# Editing a minibinder against a tRNA methyltransferase

The starting design is a 67-residue minibinder with three helices, set against tRNA (guanine-N(7)-)-methyltransferase from Bacillota.

Target sequence: MRGRNKPWADAFIKEHAEYLFDAKKHFQNQTIYLEIGMGKGDFILQSSQYYPHILHLGVEMNKSIFAIALKKIVQNQAKNILLLQVDAAKLNEYLPPSCVDKIFLNFSDPWPKKRYHKRRLVHPNQLAILEQCLKENGQIIVKTDNEELFDFGLDIFKQRGYGILEVDRDYQTIEGDFVSEYEARFRNLHQPIYRCIVQMKKKEEKQDGLNEKANSSS

Starting sequence: MSADDYDFTPVPRALRDPEARRRLRRRVEAQIRIVEAGEGPDYGGPEEIAAYLRAKRELLDRLDAAD

Predicted structure:
């Protein structure tokens, strides 16, 4: 039980509250990359070092894992990372609208039970939340070891009118991408990684669709 | 536990193609090994992890039955 065995986490998070994102304090017109489900922080730390002039936001709901990531970030003295310990389903309560340029979904939970499929980050209910925070023409980058989840997400992205920019079913790491401990271990077992890059279309197109339905009722 | 309740993963090609079946088996075994070691992605609480592992083991049973 991860949370049960980390009593130090509450104290550590309070001690380093300067790393907690607060829109009233930290939001400004800048490039923002968001990782949802940052885990232990391997990806976001590497990304922040490679892109030092971009603000990197990390979201992790599990307190114990969040604290582990925070400790790593503090030890590395990262200055362009801010964190949110929140449920991604409530992310629009913490992030201004249209503020994020790219969203990274790295090895997100597949939720294999049908009754929990609504918890998938690529489910339309969750994507609707993410889309509020994503800028016009902003991108979502998905990387996973789970083919079913990958195909589910691609189908949903197509249905919601995203541009599908890249699809790779045996993705090899390229410059500007980074590998977590999990990904490294999975690759060491010679298993393929699926990756796609999709782009959200203009938000006016969604509003036009609603207006067209209202106008057609005559 | 029913496969329809826990396994959303489609396996039609793996049921017909022994090479695809072998590749999927290795992938699922790798996923189970890493998650059982506590080194998988952070998938919710213990009930969610247990449901994930049950779904993956049921998938392995289906692959074995296709042999």
């Amino acid at each position: 039980m991860r949370g049960r065995n980390k009593p130090w986490a509450d104290a550590f998070i309070k001690e380093h509250a300067e790393y907690l994102f607060d829109a009233k304090k930290h939001f400004q017109n800048q490039t923002i990359y968001l990782e949802i489900g940052m885990g232990k922080g391997d990806f976001i730390l590497q990304s922040s070092q490679y892109y030092p002039h971009i603000l990197h936001l990390g979201v992790e709901m599990n307190k114990s894992i969040f604290a582990i990531a925070l400790k790593k970030i503090v030890q590395n003295q990262a200055k362009n990372i801010l964190l949110l310990q929140v449920d991604a389903a409530k992310l629009n309560e913490y992030l201004p609208p249209s503020c994020v340029d790219k969203i990274f979904l790295n090895f997100s939970d597949p939720w294999p039970k049908k009754r929990y499929h609504k918890r998938r980050l690529v489910h339309p209910n969750q994507l609707a939340i993410l889309e509020q925070c994503l800028k016009e023409n902003g991108q979502i980058i998905v990387k996973t070891d789970n083919e079913e989840l990958f195909d589910f997400g691609l189908d949903i992205f197509k249905q919601r009118g995203y541009g599908i920019l890249e699809v790779d079913r045996d993705y090899q790491t390229i410059e500007g991408d980074f590998v977590s401990e999990y990904e490294a271990r999975f690759r060491n077992l010679h298993q393929p990684i699926y990756r796609c890059i999709v782009q959200m279309k203009k938000k006016e197109e969604k509003q036009d669709g609603l207006n067209e339905k209202a106008n057609s009722s005559s | 536990m029913s496969a329809d309740d826990y396994d959303f993963t489609p396996v039609p090609r793996a049921l017909r193609d022994p090479e695809a079946r072998r590749r999927l088996r290795r992938r699922v075994e790798a996923q189970i090994r890493i998650v059982e070691a506590g080194e998988g992605p952070d998938y919710g609480g213990p009930e969610e992890i247990a449901a994930y592992l049950r779904a993956k083991r049921e998938l392995l049973d289906r692959l074995d039955a296709a042999d």

Binder helix 2 lies against the target helix bearing Tyr182, Arg185, Phe186 and Leu189, and also reaches the target's Asp145 and Glu147. The following binder loop and helix 3 follow the target's loop from Phe107 to Lys113. All structures and binding effects here are model predictions, and experiments might show something different.

Each mutant is built from the best design so far, the baseline, and compared with it. Edited residues always belong to the binder.

## 1. Glu39 to Gln, Asp42 to Glu, Glu48 to Asp

Loop residues Glu39 and Asp42 meet the target's Arg185 and Ile65 respectively, the former through a salt bridge. Glu48, in helix 3, rests on target Trp111.

Predicted affinity is higher, and this mutant becomes the baseline. Gln39 hydrogen-bonds to Arg185, Glu42 extends its packing to target Gly39 and Lys40, and Asp48 has no lasting contact. The longer reach at 42 may help, but the edits cannot be separated.

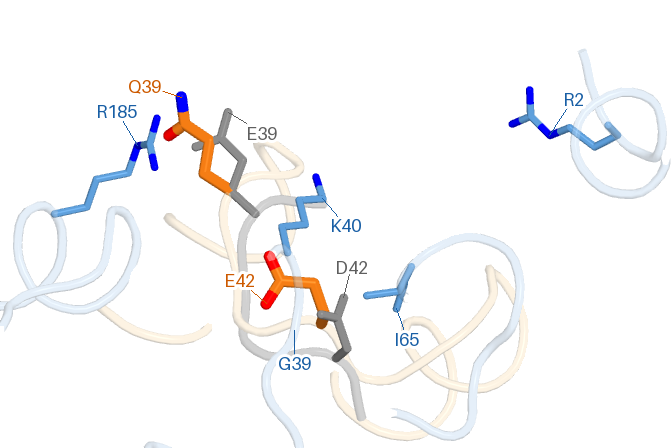
Asp42 to Glu and Glu39 to Gln by target Lys40, Ile65 and Arg185, with old side chains gray, new ones orange and target residues blue. These views use one predicted model apiece and draw its polar contacts as dashes; the text follows the consensus of the predictions, so the two can differ.

## 2. Phe8 to Trp, Gly45 to Ser

Both sit in loops. Phe8 has no persistent contact in this baseline, and Gly45 grazes target Asn62.

The pair gives lower predicted affinity and is dropped. No reliable pose emerges. A bulkier ring or lost glycine flexibility could be responsible.

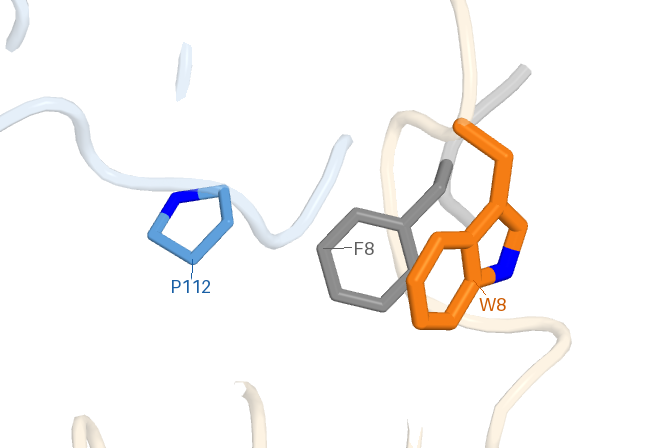
Phe8 to Trp near target Pro112.

## 3. Lys56 to Ile

Lys56, in helix 3, only brushes target Asn146.

Predicted affinity is much lower, so the baseline stands. The model cannot place the mutant with confidence. So faint a contact hardly explains this, though a branched hydrophobe may suit the helix less than a flexible polar side chain.

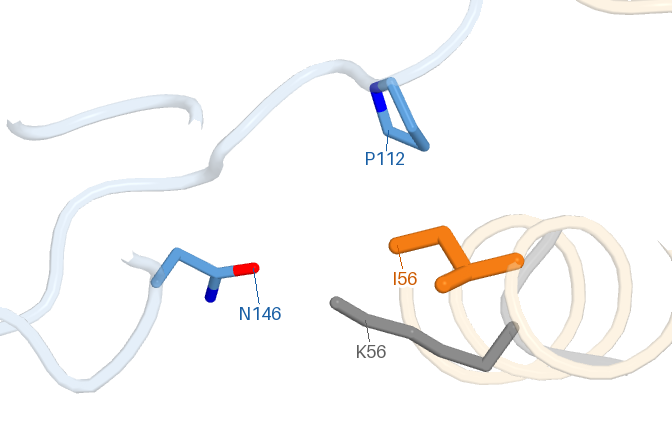
Lys56 to Ile, overlaid on the baseline pose, with target Pro112 and Asn146.

## 4. Asp4 to Val, Asp7 to Pro, Phe8 to Met

In the N-terminal loop, Asp4 skims target Lys113, Lys114 and Arg115, Asp7 leans on Lys114, and Phe8 has no regular partner.

This mutant is discarded, with far lower predicted affinity. Its placement is uncertain. Removing acids beside a basic patch could hurt, as could proline's backbone restriction.

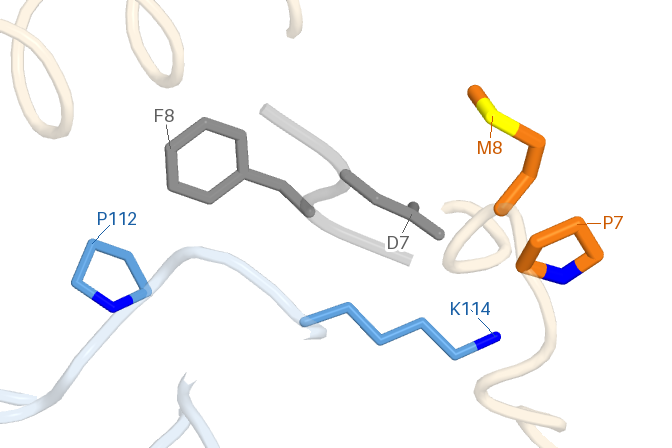
Asp7 to Pro and Phe8 to Met, overlaid on the baseline pose, with target Pro112 and Lys114.

## 5. Tyr6 to Arg, Lys56 to Gln

Tyr6, in the same loop, lies against target Lys113, while Lys56 just reaches target Asn146.

Predicted affinity comes out higher, and both edits are kept. Arg6 and Gln56 only graze target Arg115 and Pro112 respectively. Binder Asp7 stops packing on Lys114, but binder Glu58 gains a salt bridge to Lys113. The benefit may therefore be indirect, with Lys113 freed to pair with an acid.

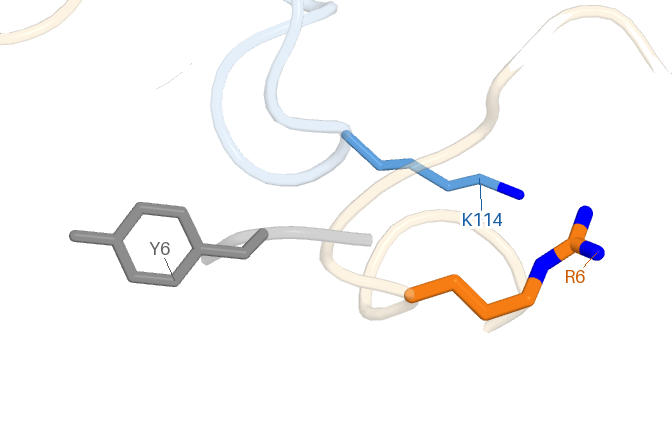
Tyr6 to Arg near target Lys114, with the old binder overlaid on the new pose.

## 6. Gln31 to Leu, Gln39 to Glu

Gln31, in helix 2, hydrogen-bonds to the backbone and side chain of target Asp145 and packs against target Phe186. Gln39 rests on target Arg185.

The result is much lower predicted affinity, and neither edit survives. There is no dependable pose. Glu39 simply restores the starting residue, so suspicion falls on Leu31, whose side chain cannot hydrogen-bond.

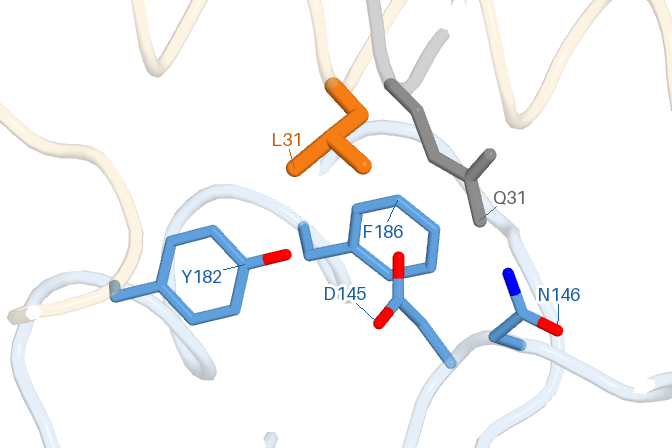
Gln31 to Leu among target Asp145, Asn146, Tyr182 and Phe186.

## 7. Asp7 to Glu, Gly44 to Val

Asp7 now shares a backbone hydrogen bond with target Lys114. Gly44, in the central loop, lightly meets target Asn62 and Ile65.

Predicted affinity is far lower, leaving the baseline unchanged. The binding mode is unresolved. Glu7 preserves the charge, so valine straining a glycine's loop position seems the likelier cause, though neither edit is tested alone.

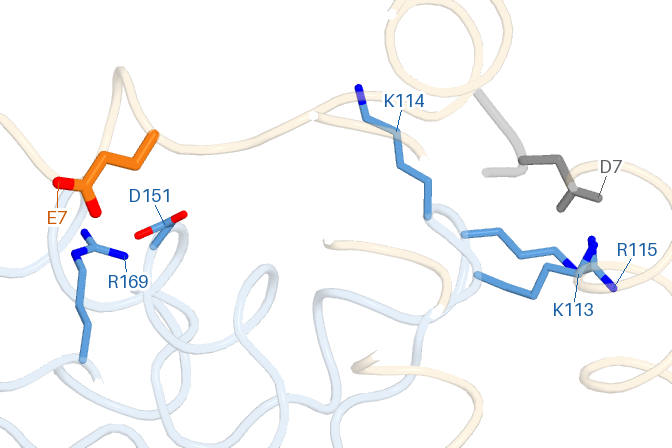
Asp7 to Glu, overlaid on the baseline pose, with target Lys113, Lys114 and Arg115.

## 8. Gln31 to Arg, Gln39 to Leu

Gln31 holds its hydrogen bonds to target Asp145, and Gln39 lies on target Arg185.

With these edits predicted affinity is much lower, and they are set aside. No convincing pose is found. Arginine could pair with an aspartate, but may be too long for a site that seems to suit glutamine's amide. Leu39 could also contribute.

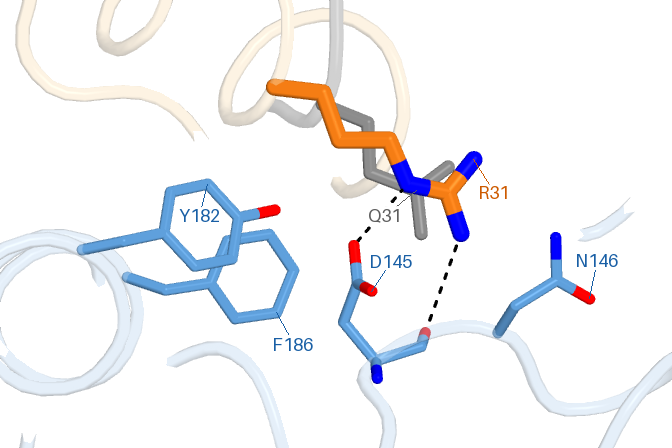
Gln31 to Arg among target Asp145, Asn146, Tyr182 and Phe186.

## 9. Glu42 to Leu

Glu42 packs against target Gly39, Lys40 and Ile65, and in this baseline forms a salt bridge with Lys40.

This edit alone makes predicted affinity far lower, so Glu42 stays. The mutant has no trustworthy pose. Leucine offers packing without charge, which suggests the carboxylate matters here.

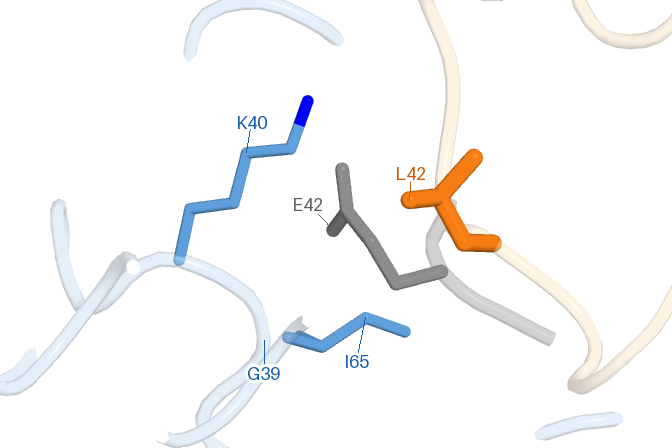
Glu42 to Leu, overlaid on the baseline pose, with target Gly39, Lys40 and Ile65.

## 10. Pro10 to Ile

Pro10, in the N-terminal loop, makes no sustained contact with the target.

Higher predicted affinity makes this the new baseline. Ile10 only brushes target Glu148, too little to explain the gain. Releasing proline's constraint may let the loop settle better.

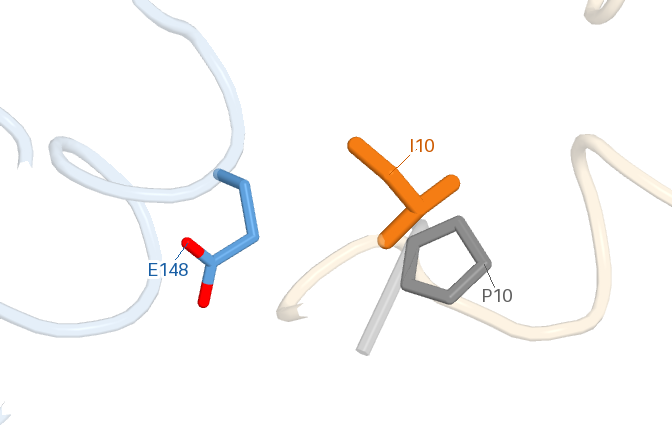
Pro10 to Ile near target Glu148.

## 11. Arg13 to Ala, Ile32 to Leu

Arg13, in helix 1, grazes target Glu147. Ile32, in helix 2, has no regular target partner.

Predicted affinity is higher, and the pair carries forward. Neither new residue holds a target contact, while binder Arg27 trades its Glu147 salt bridge for a hydrogen bond to the backbone of target Asp145. Alanine and leucine both favor helices, so the gain may come from the binder's own fold.

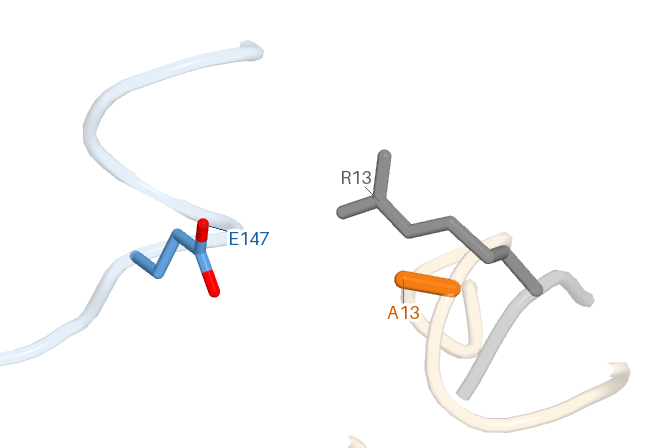
Arg13 to Ala near target Glu147.

## 12. Ile34 to Glu, Ala55 to Glu

Ile34, in helix 2, nestles among target Tyr182, Arg185, Phe186 and Leu189. Ala55, in helix 3, sits against target Pro112 and Lys113.

The baseline stays, as the mutant's predicted affinity is much lower. It cannot be placed reliably. Despite the basic residues nearby, Glu34 would probably bury a charge in a largely hydrophobic patch, and Glu55 may crowd Pro112.

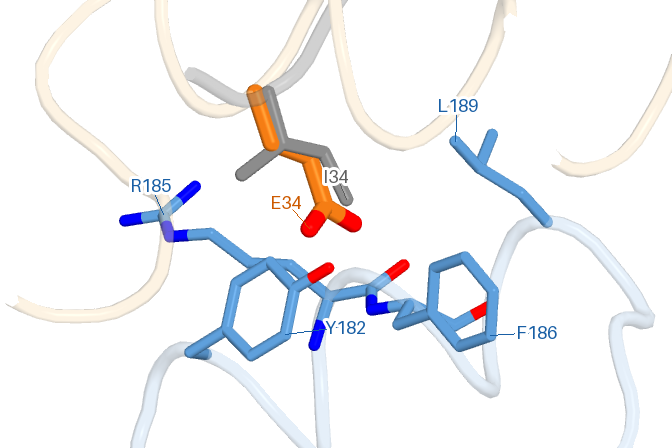
Ile34 to Glu, overlaid on the baseline pose, with target Tyr182, Arg185, Phe186 and Leu189.

## 13. Asp7 to Gln, Ile34 to Met, Pro41 to Tyr

Asp7 now packs on target Lys113, bonds to the Lys114 backbone and forms a salt bridge with Arg115. Ile34 occupies the patch around target Phe186, and Pro41, in the central loop, meets target Phe107 and Tyr182.

Together they give far lower predicted affinity and are dropped. The pose is uncertain, and blame could lie with the lost charge or either altered packing shape.

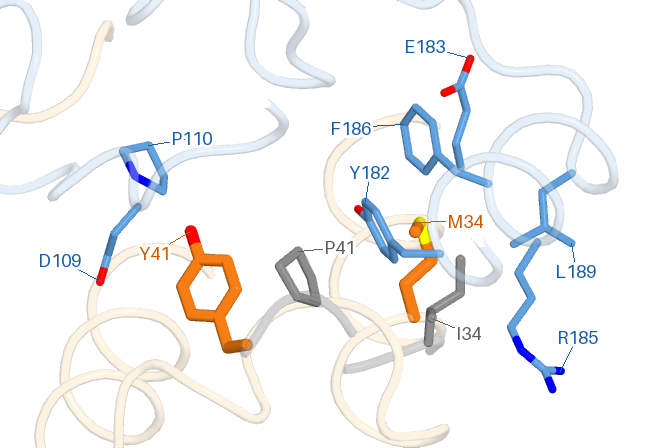
Ile34 to Met and Pro41 to Tyr, overlaid on the baseline pose, with target Pro110, Tyr182 and Phe186.

## 14. Ile34 to Leu

Ile34 contacts target Tyr182, Arg185, Phe186 and Leu189.

Predicted affinity is lower, so isoleucine remains. Leu34 touches the same residues, but binder Arg27 loses its hydrogen bond to the target's Asp145 backbone. Moving the branch point may shift how helix 2 sits, suggesting that shape matters as well as hydrophobicity.

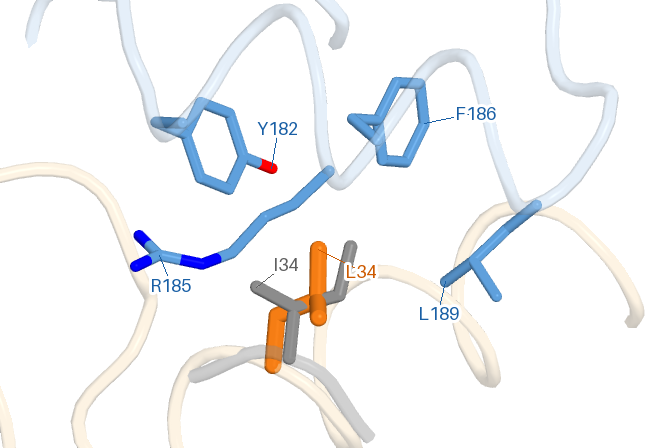
Ile34 to Leu against target Tyr182, Arg185, Phe186 and Leu189.

## 15. Arg27 to Tyr, Glu42 to Leu

Arg27, in helix 2, hydrogen-bonds to target Tyr194 and the backbones of Asp145 and Pro192, and packs on Phe186. Glu42 pairs with target Lys40.

Much lower predicted affinity rules this mutant out. Tyr27 bonds to target Asp145, Asn146 and Gln191, and Leu42 merely skims target Asp109. Binder Arg23 gains a salt bridge to target Glu147, but Gln31 loses its bond to the Asp145 backbone and Ile34 leaves Arg185. Leu42 was very costly alone, so Tyr27's share is unknown.

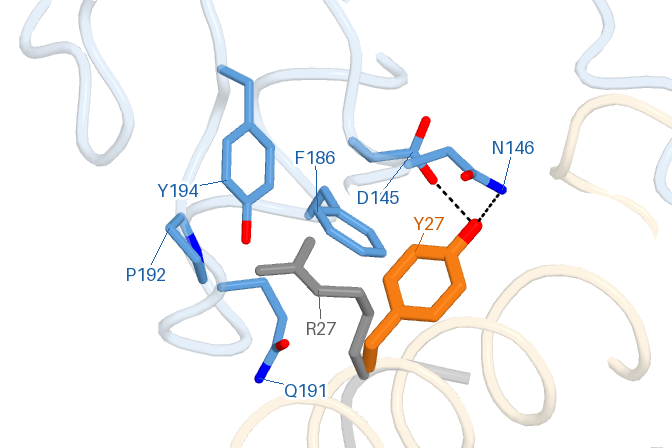
Arg27 to Tyr among target Asp145, Asn146, Phe186 and Tyr194.

## 16. Thr9 to Val, Val11 to Lys

In the N-terminal loop, Thr9 rests on target Glu148, while Val11 has no lasting contact.

Predicted affinity is higher, and both edits are adopted. Val9 packs on target Lys114 as well as Glu148. Lys11 forms salt bridges with target Glu147 and Asp151, which plausibly outweigh repulsion from nearby target Arg169. Binder Arg27 regains its Glu147 salt bridge, giving up the Asp145 backbone bond and its packing on Pro192.

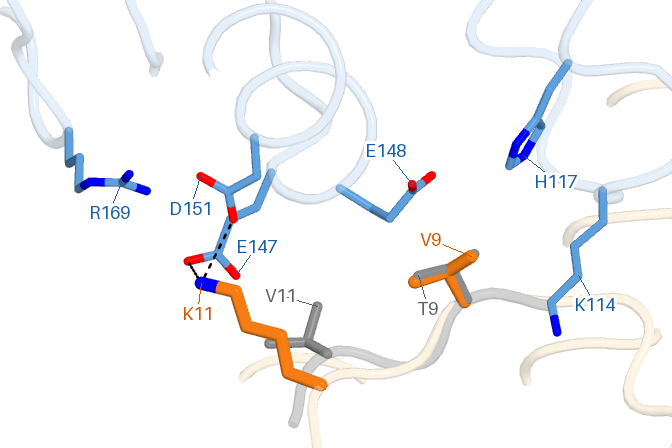
Thr9 to Val and Val11 to Lys with target Lys114, Glu147, Glu148, Asp151 and Arg169.

## What this target wants

Mutant 16 is the best design overall, with a confidently modelled interface and much higher predicted affinity than the start.

Final sequence: MSADDRDFVIKPAALRDPEARRRLRRRVEAQLRIVEAGQGPEYGGPEDIAAYLRAQRELLDRLDAAD

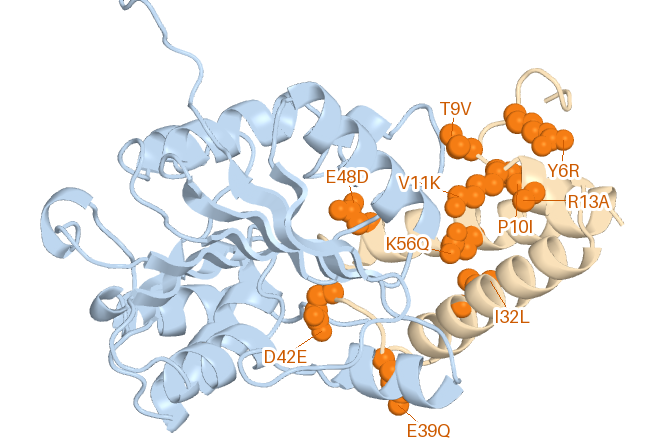
The final complex, with the target pale blue, the binder pale orange and side chains that differ from the start as orange spheres.

The predictions favor a helix 2 that presents isoleucine at 34 to the target's Phe186 patch and glutamine at 31 to Asp145, with Arg27 reaching Glu147 and Tyr194. In the central loop they favor an acid at 42 beside target Lys40, while Gln39 meets Arg185 and Pro41 meets Phe107 and Tyr182. Binder Tyr43, Tyr52 and the small Ala55 cover the target's loop from Ser108 to Lys113.

Around that core, the favored design matches charges: binder Asp7 and Glu58 face target Arg115 and Lys113, and binder Lys11 faces target Glu147 and Asp151. It also prefers isoleucine to proline at 10.

The clearest things to avoid, each lowering predicted affinity alone, are leucine at 42 or 34 and isoleucine at 56. Replacing Asp7, Gln31, Gly44 or Gly45 also looks risky, although those edits only ever come in combination with others.